# Side-chain swaps in a helical minibinder against an mRNA interferase

The target is an mRNA interferase from Selenomonadaceae, or possibly one domain of it, with the sequence: MKQGDIILVNFNPVSGHEQGNFRPALIIDRDDVPLPSNLHIVIPITTKTKNYPLELPLPKTMKTKGFALPFQIRVLDVISRKASVVEHAPKDFVEQCCNITSQLIKA

The starting design is a 64-residue minibinder: MSLAEIERLANSAARQFNRYVGIFQREKARGGSSRAIERAERGARNQARLAREMSRLWNEKKAQ

This is the structural model for those sequences.
Amino acid sequence: MKQGDIILVNFNPVSGHEQGNFRPALIIDRDDVPLPSNLHIVIPITTKTKNYPLELPLPKTMKTKGFALPFQIRVLDVISRKASVVEHAPKDFVEQCCNITSQLIKA
Amino acid sequence: MSLAEIERLANSAARQFNRYVGIFQREKARGGSSRAIERAERGARNQARLAREMSRLWNEKKAQ
């Protein structure tokens, strides 16, 4: 799994795989500095618009539909959460997401 | 520090980062005080820094 991959990942690890909450997410962490274990920094993707701060629509050319939620950034063990790659997002969209999330995590 | 110890600390930092991001999201959504939002941001930033340090150590140790 690499930066820009769209994954389906279990956001509710306590309920197991058959009762899990599998949702699409965008991997945004750097490929050249891997995190320990199977950790990845991800942004959830939703098809339902609500009063979330700064929803970013996915490019219309993608099979995955919806909005990325940069301020709902998570660090997940994607293997224990049974993630699978379903698509790869365009680089310019990934950079847009990274620029927004950096405001939260910059030193 | 062993690889197992580094992994344990990285996972702990990840859990705390997610906790602070959750607080940040809730405070932003409800129009919480700027102080509460700033504390959550700082907490998330501190845990991200710890995770980056653990990543550096893990990659160095794996290269040996």
């Amino acid at each position: 799994m690499k930066q820009g991959d769209i994954i389906l990942v279990n956001f509710n690890p306590v309920s197991g795989h058959e009762q899990g909450n599998f949702r699409p997410a965008l991997i945004i962490d750097r490929d050249d500095v891997p995190l320990p274990s199977n950790l990845h920094i991800v942004i959830p993707i939703t098809t339902k618009t609500k009063n979330y701060p700064l929803e970013l629509p996915l490019p219309k050319t993608m099979k995955t539909k919806g909005f990325a939620l940069p301020f709902q950034i998570r660090v997940l063990d994607v293997i224990s959460r049974k993630a699978s790659v379903v698509e790869h997002a365009p680089k310019d969209f990934v950079e847009q997401c990274c620029n927004i999330t950096s405001q939260l995590i910059k030193a | 520090m062993s690889l197992a110890e580094i992994e344990r600390l990285a996972n702990s930092a990840a859990r705390q980062f997610n906790r602070y991001v959750g607080i940040f999201q809730r405070e932003k959504a409800r129009g919480g005080s700027s102080r509460a939002i700033e504390r959550a941001e700082r907490g998330a930033r501190n845990q991200a820094r710890l995770a980056r340090e653990m990543s550096r150590l893990w990659n160095e140790k794996k290269a040996q």

The site on the target comprises a loop from Val33 to Ser37, the nearby strand residue Leu39, a loop and strand from Phe71 to Leu76, and a helix end and tail from Gln103 to Ala107. All structures and binding outcomes here are computed, not measured. The starting design has no reliable placement on the target, so its contacts cannot be assigned. Each candidate derives from the best design so far, called the parent sequence.

1. The first candidate lengthens Ser55, in the binder's second helix, to glutamine. Were the binder to take on p.Ser55Gln, the predicted result would be weaker binding. Neither version docks convincingly, so no contact explains the decline.

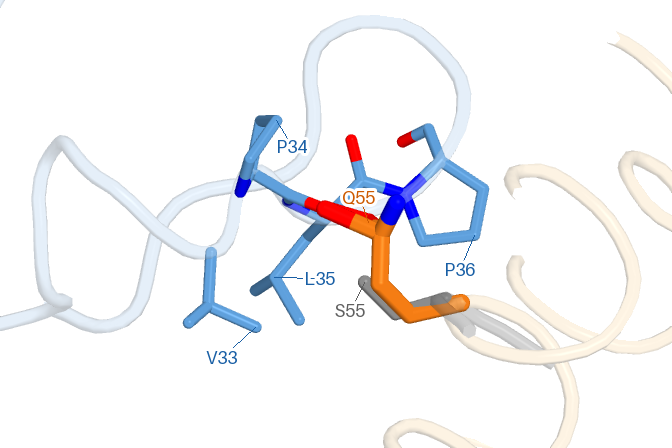
The swap p.Ser55Gln beside target Val33 to Pro36, with the old side chain gray, the new one orange and target residues blue. Only one of the repeated predictions is pictured each time, with dashes for its possible hydrogen bonds; the text follows the consensus of the predictions, so the two can differ.

2. Two amides in the first helix change, one to a longer amide and one to an imidazole ring. When p.Asn18Gln/p.Gln25His enters the binder, predicted affinity falls. The placement remains uncertain, and the two effects cannot be separated.

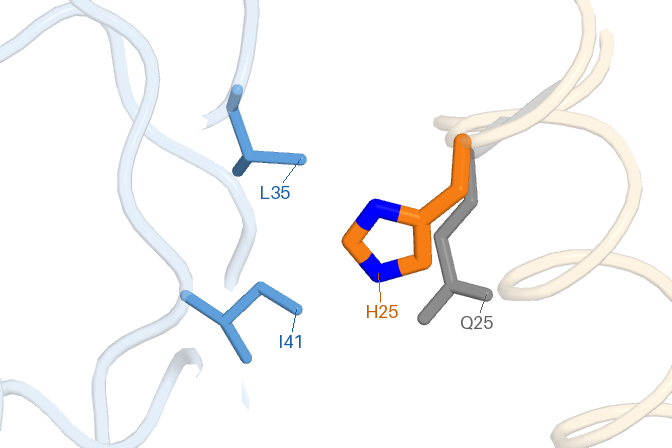
The swap p.Gln25His near target Leu35 and Ile41, with the old binder overlaid on the new pose.

3. An asparagine in each helix is replaced, one by branched valine and the other by flexible glycine. Carrying p.Asn11Val/p.Asn59Gly, the binder is expected to bind less well than the parent sequence. It still lacks a settled position. Glycine may loosen the second helix, although neither swap is tested alone.

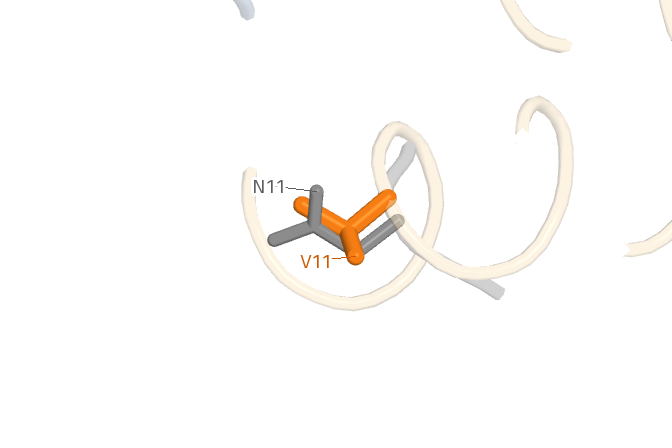
The swap p.Asn11Val, with the old binder overlaid on the new pose and no target residue near enough to draw.

4. Acidic Glu41 in the binder's second helix becomes hydrophobic isoleucine. In the models, p.Glu41Ile appears to compromise binding. No dependable complex emerges, which suggests that removing this charge is not sufficient by itself.

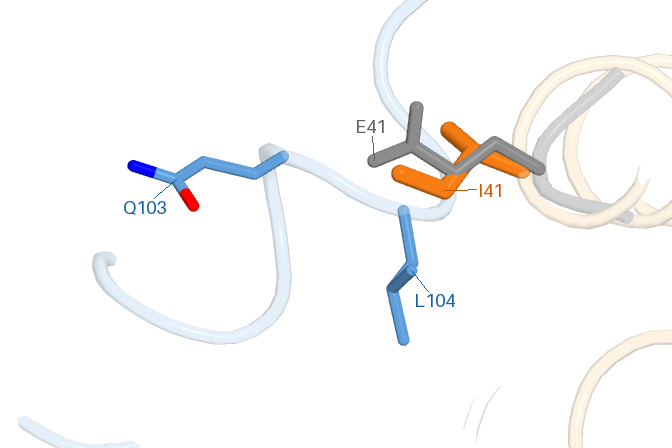
The swap p.Glu41Ile beside target Gln103 and Leu104.

5. Trp58, further along that helix, takes a smaller aromatic ring. Were the binder to adopt p.Trp58Phe, a decline in binding would be expected. The docking stays unresolved, as does the cause.

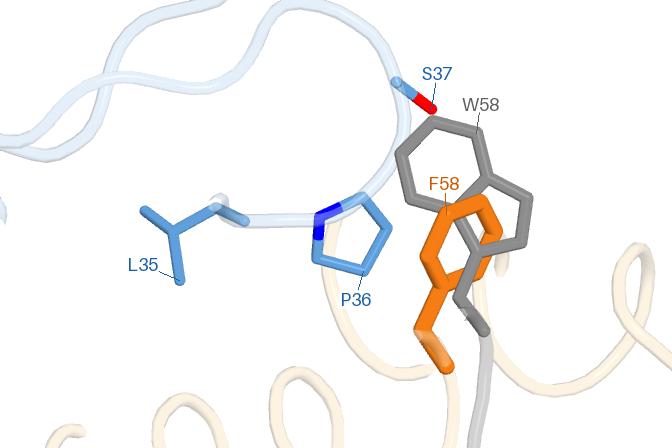
The swap p.Trp58Phe with target Leu35, Pro36 and Ser37.

6. Phe17 in the binder's first helix gains a hydroxyl. With p.Phe17Tyr in place, computed affinity drops. A hydroxyl can be costly to bury, but without a trustworthy pose that explanation is conjecture.

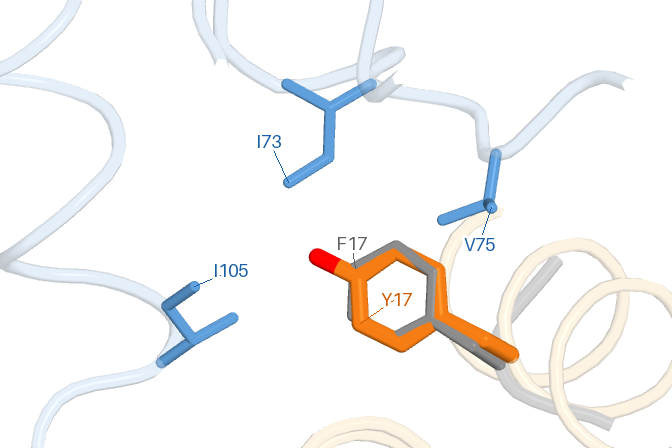
The swap p.Phe17Tyr with target Ile73, Val75 and Ile105.

7. Still on the starting design, Gln25 in the first helix and Glu41 in the second are both shortened. Carrying p.Gln25Ser/p.Glu41Ala, the binder is greatly improved in predicted binding, and this candidate becomes the parent sequence. A defined pose appears, with binder Ser25 grazing target Phe71 and Gln72, and binder Ala41 just reaching target Leu104. Such light contacts suggest that removing bulk lets the helices settle against the target, though neither swap can be credited alone.

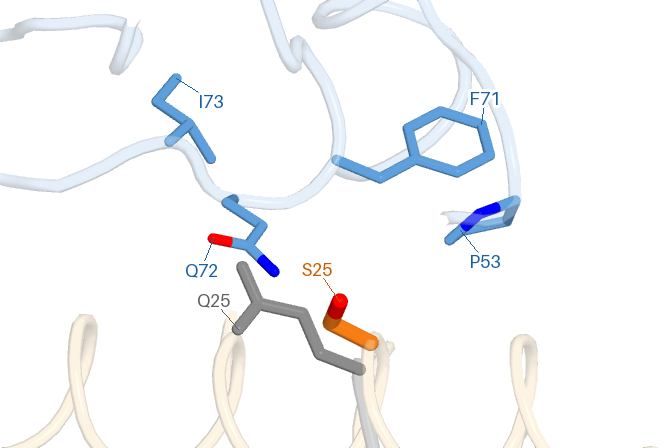
The swap p.Gln25Ser among target Pro53, Phe71, Gln72 and Ile73.

8. Lys28 in the binder's first helix, which rests against target Pro53 and Phe71, becomes leucine. By prediction, p.Lys28Leu weakens binding severely. Leucine keeps both partners, while binder Asn11 loses its packing against target Leu39. The helix may shift, or lysine's charge may matter, but the local contacts do not explain so large a loss.

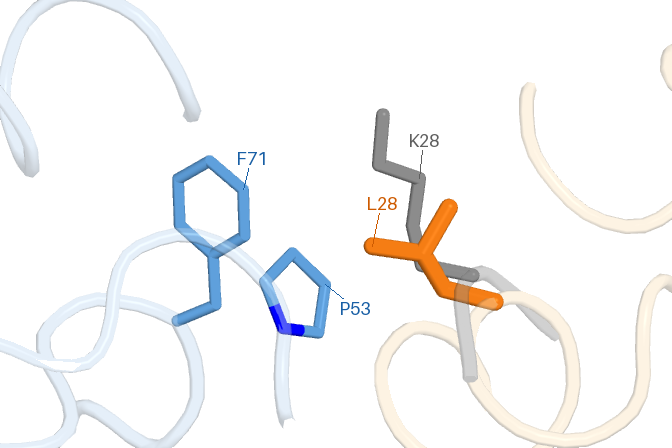
The swap p.Lys28Leu beside target Pro53 and Phe71.

9. Binder Ser55, now hydrogen-bonded to the backbone of target Pro34, is changed to leucine. Were the binder to take on p.Ser55Leu, the modelled result would be a large loss of binding. The pose becomes unreliable. Leucine cannot make the hydrogen bond, and since glutamine also fared poorly, the position probably needs to be both small and polar.

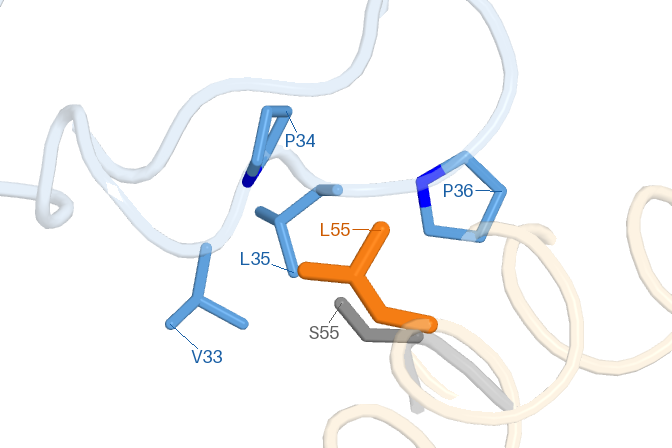
The swap p.Ser55Leu, overlaid on the earlier pose beside target Val33 to Pro36.

10. Arg45 in the binder's second helix lies against target Ile105. When p.Arg45Leu is introduced, predicted affinity falls sharply, and the binder no longer docks with confidence. Leucine might seem a natural partner for isoleucine, but arginine's reach or charge may count for more near the end of the target chain.

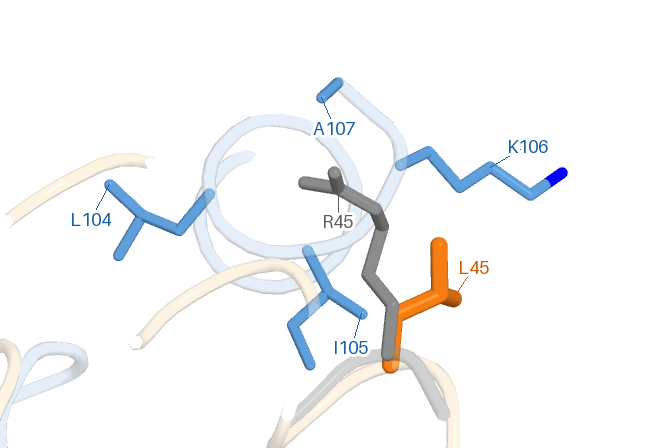
The swap p.Arg45Leu with target Leu104 to Ala107.

11. Ala51 in the binder's second helix has no consistent contact with the target. Carrying p.Ala51Val, the binder is predicted to bind better, and the swap is carried forward. Valine brushes target Leu35. Elsewhere, binder Phe17 gains packing against target Arg74, and binder Val21 loses it against target Leu104. The added methyl groups may fill a small gap and adjust how the helices sit.

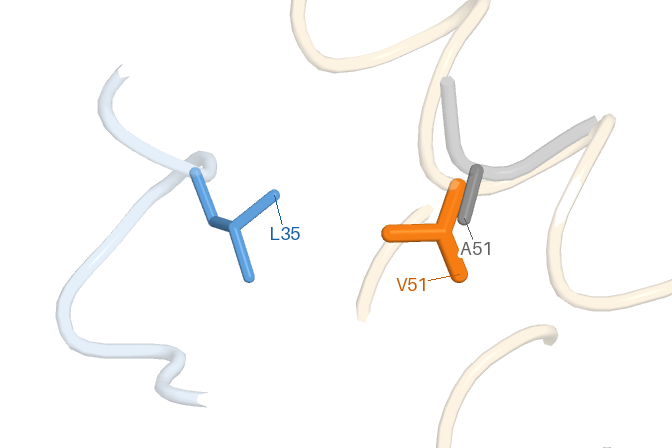
The swap p.Ala51Val beside target Leu35.

12. Binder Asn18 lies against target Arg74 and hydrogen-bonds to the backbone of target Val75, whereas Ala48 in the binder's second helix has no regular target partner. In the models, p.Asn18Ser/p.Ala48Leu appears to compromise binding heavily. Serine only skims those two residues, and leucine makes faint contact with target Ile41 and Ile105. The lost hydrogen bond is a plausible cause, although crowding by leucine may contribute.

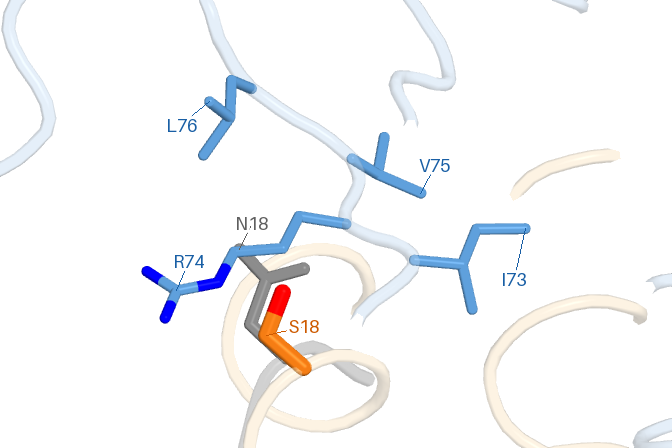
The swap p.Asn18Ser along target Ile73 to Leu76.

13. In the binder's first helix, Glu7 meets target Ser37, and Phe17 nestles among target Ile73, Arg74, Val75 and Ile105. Were the binder to acquire p.Glu7Asp/p.Phe17Trp, much weaker binding would be expected. Aspartate hydrogen-bonds to target Ser37, while tryptophan gains target Ile41, loses Arg74 and keeps the rest. New contacts thus need not mean a better fit. The larger ring may be too bulky, but its effect is not isolated.

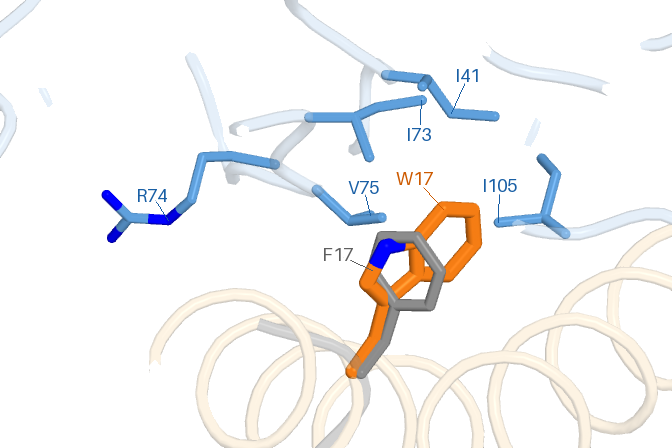
The swap p.Phe17Trp among target Ile41, Ile73, Arg74, Val75 and Ile105.

14. Asn11 in the binder's first helix lightly contacts target Ser37, Leu39 and Asp77. When p.Asn11Gly removes its side chain, predicted affinity rises, giving a new parent sequence. Glycine retains only a slight contact with target Leu39, and binder Lys28 no longer packs against target Pro53. Glycine usually destabilizes helices, so a closer approach may outweigh that cost here, a reading compatible with the earlier valine-containing candidate.

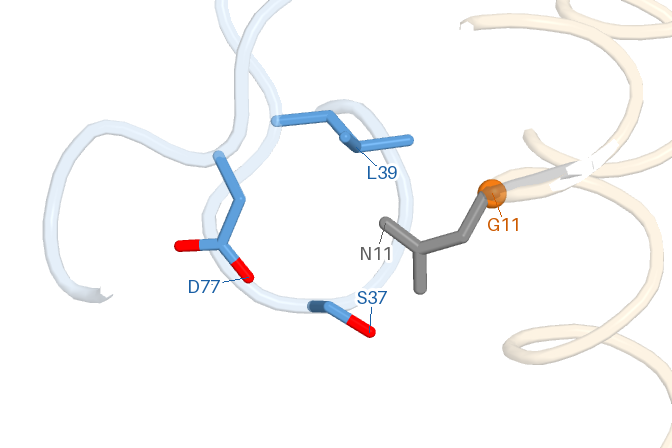
The swap p.Asn11Gly near target Ser37, Leu39 and Asp77.

15. Binder Phe17, still seated among target Ile73, Arg74, Val75 and Ile105, is reduced to valine. Carrying p.Phe17Val, the binder is impaired in computed binding relative to the parent sequence. Valine reaches only target Val75, and binder Lys28 loses its hold on target Phe71. Together with the tyrosine and tryptophan candidates, this suggests that phenylalanine suits the patch in both size and nonpolar character.

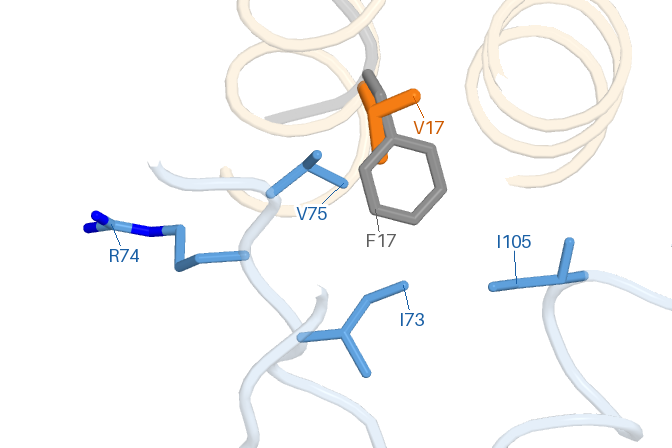
The swap p.Phe17Val with target Ile73, Arg74, Val75 and Ile105.

16. Binder Asn18, which contacts target Arg74 and bonds to the target backbone at Val75, becomes similarly sized but nonpolar leucine. By prediction, p.Asn18Leu damages binding badly, leaving no credible pose. The amide's hydrogen bond is probably important. The paired swaps involving longer glutamine and shorter serine are consistent with length mattering too.

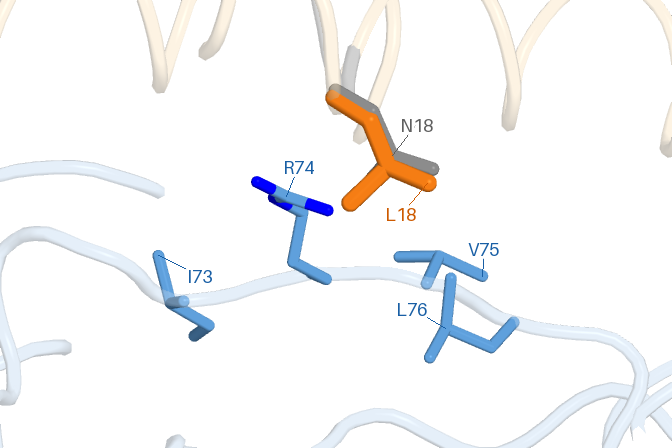
The swap p.Asn18Leu, overlaid on the earlier pose along target Ile73 to Leu76.

17. Binder Ser25 now hydrogen-bonds to the backbone of target Phe71, and binder Lys28 leans on the same residue. Were both enlarged by p.Ser25Met/p.Lys28Trp, the predicted result would be a steep loss of binding. Methionine spreads over target Tyr52, Pro53, Phe71 and Gln72, while tryptophan meets only Pro53. The extra hydrophobic contact apparently fails to replace the backbone bond, though either swap could be responsible.

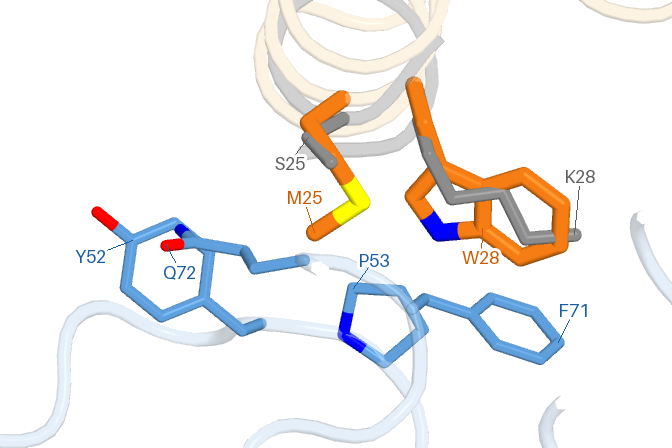
The swaps p.Ser25Met/p.Lys28Trp with target Tyr52, Pro53, Phe71 and Gln72.

18. Binder Glu7 makes only glancing contact with target Pro36 and Ser37. When p.Glu7His is put into the binder, modelled affinity falls markedly, and the placement becomes uncertain. Such slight contacts do not explain the result. Glutamate's charge or its tendency to favor a helix may be involved.

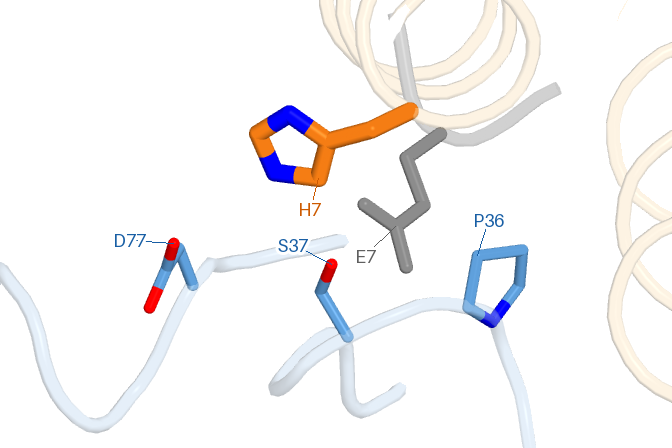
The swap p.Glu7His near target Pro36, Ser37 and Asp77.

19. In the binder's first helix, Asn18 engages target Arg74 and Val75, and Phe24 sits against target Phe71 and Leu104. Carrying p.Asn18Leu/p.Phe24Tyr, the binder is predicted to bind far less well than the parent sequence, and it has no dependable pose. The leucine swap alone already had this effect, so little can be inferred about tyrosine.

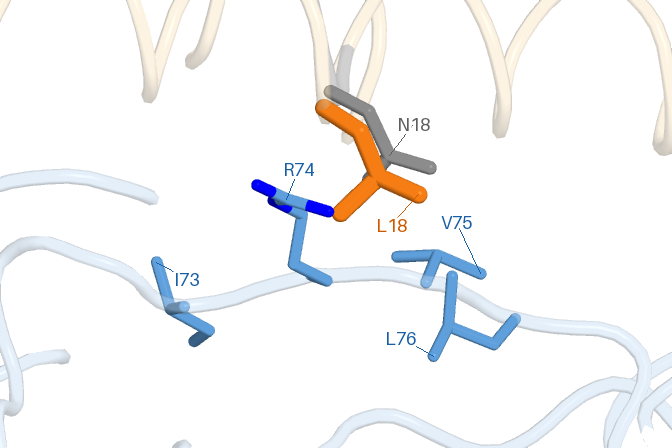
The swap p.Asn18Leu in this candidate, overlaid on the earlier pose beside target Ile73 to Leu76.

The best design overall is candidate 14, which carries p.Asn11Gly/p.Gln25Ser/p.Glu41Ala/p.Ala51Val. It has a confidently modelled interface and is predicted to bind far better than the start. Its sequence is: MSLAEIERLAGSAARQFNRYVGIFSREKARGGSSRAIERAARGARNQARLVREMSRLWNEKKAQ

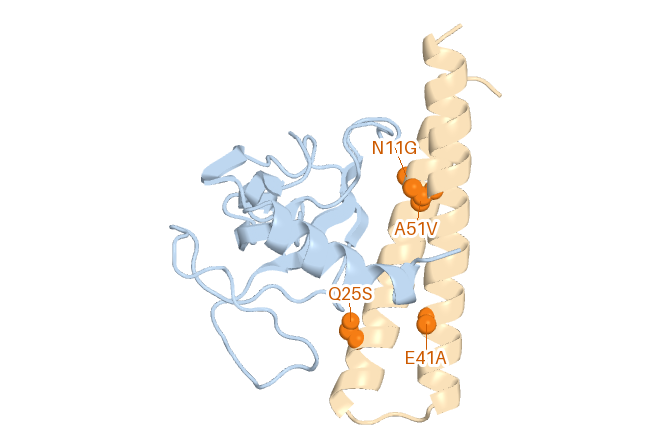
The final complex, with the target pale blue, the binder pale orange and side chains that differ from the start as orange spheres.

Against this target, the predictions favor hydrophobic packing combined with short polar side chains that bond to the target's backbone. In the binder's first helix, Phe17 covers target Ile73, Arg74, Val75 and Ile105, while binder Asn18 and Ser25 bond to target Val75 and Phe71, respectively. Binder Ala10, Ala14, Val21, Phe24 and Lys28 extend this face. In the second helix, Ser55 and Asn59 bond to the backbone of target Pro34, binder Trp58 lies over target Pro34 to Pro36, and binder Arg45 reaches target Leu104 to Lys106. Several of these roles rest on modelled contacts, with no single swap to test them.

The predictions also favor minimal bulk at binder position 11, small residues at 25 and 41 taken together, and a modest hydrophobe at 51. They disfavor resizing Phe17, shrinking Trp58, replacing the hydrogen-bonding Asn18 or Ser55 with leucine, and exchanging Glu7, Lys28 or Arg45 for the uncharged residues tried, even where the neighboring target surface is hydrophobic.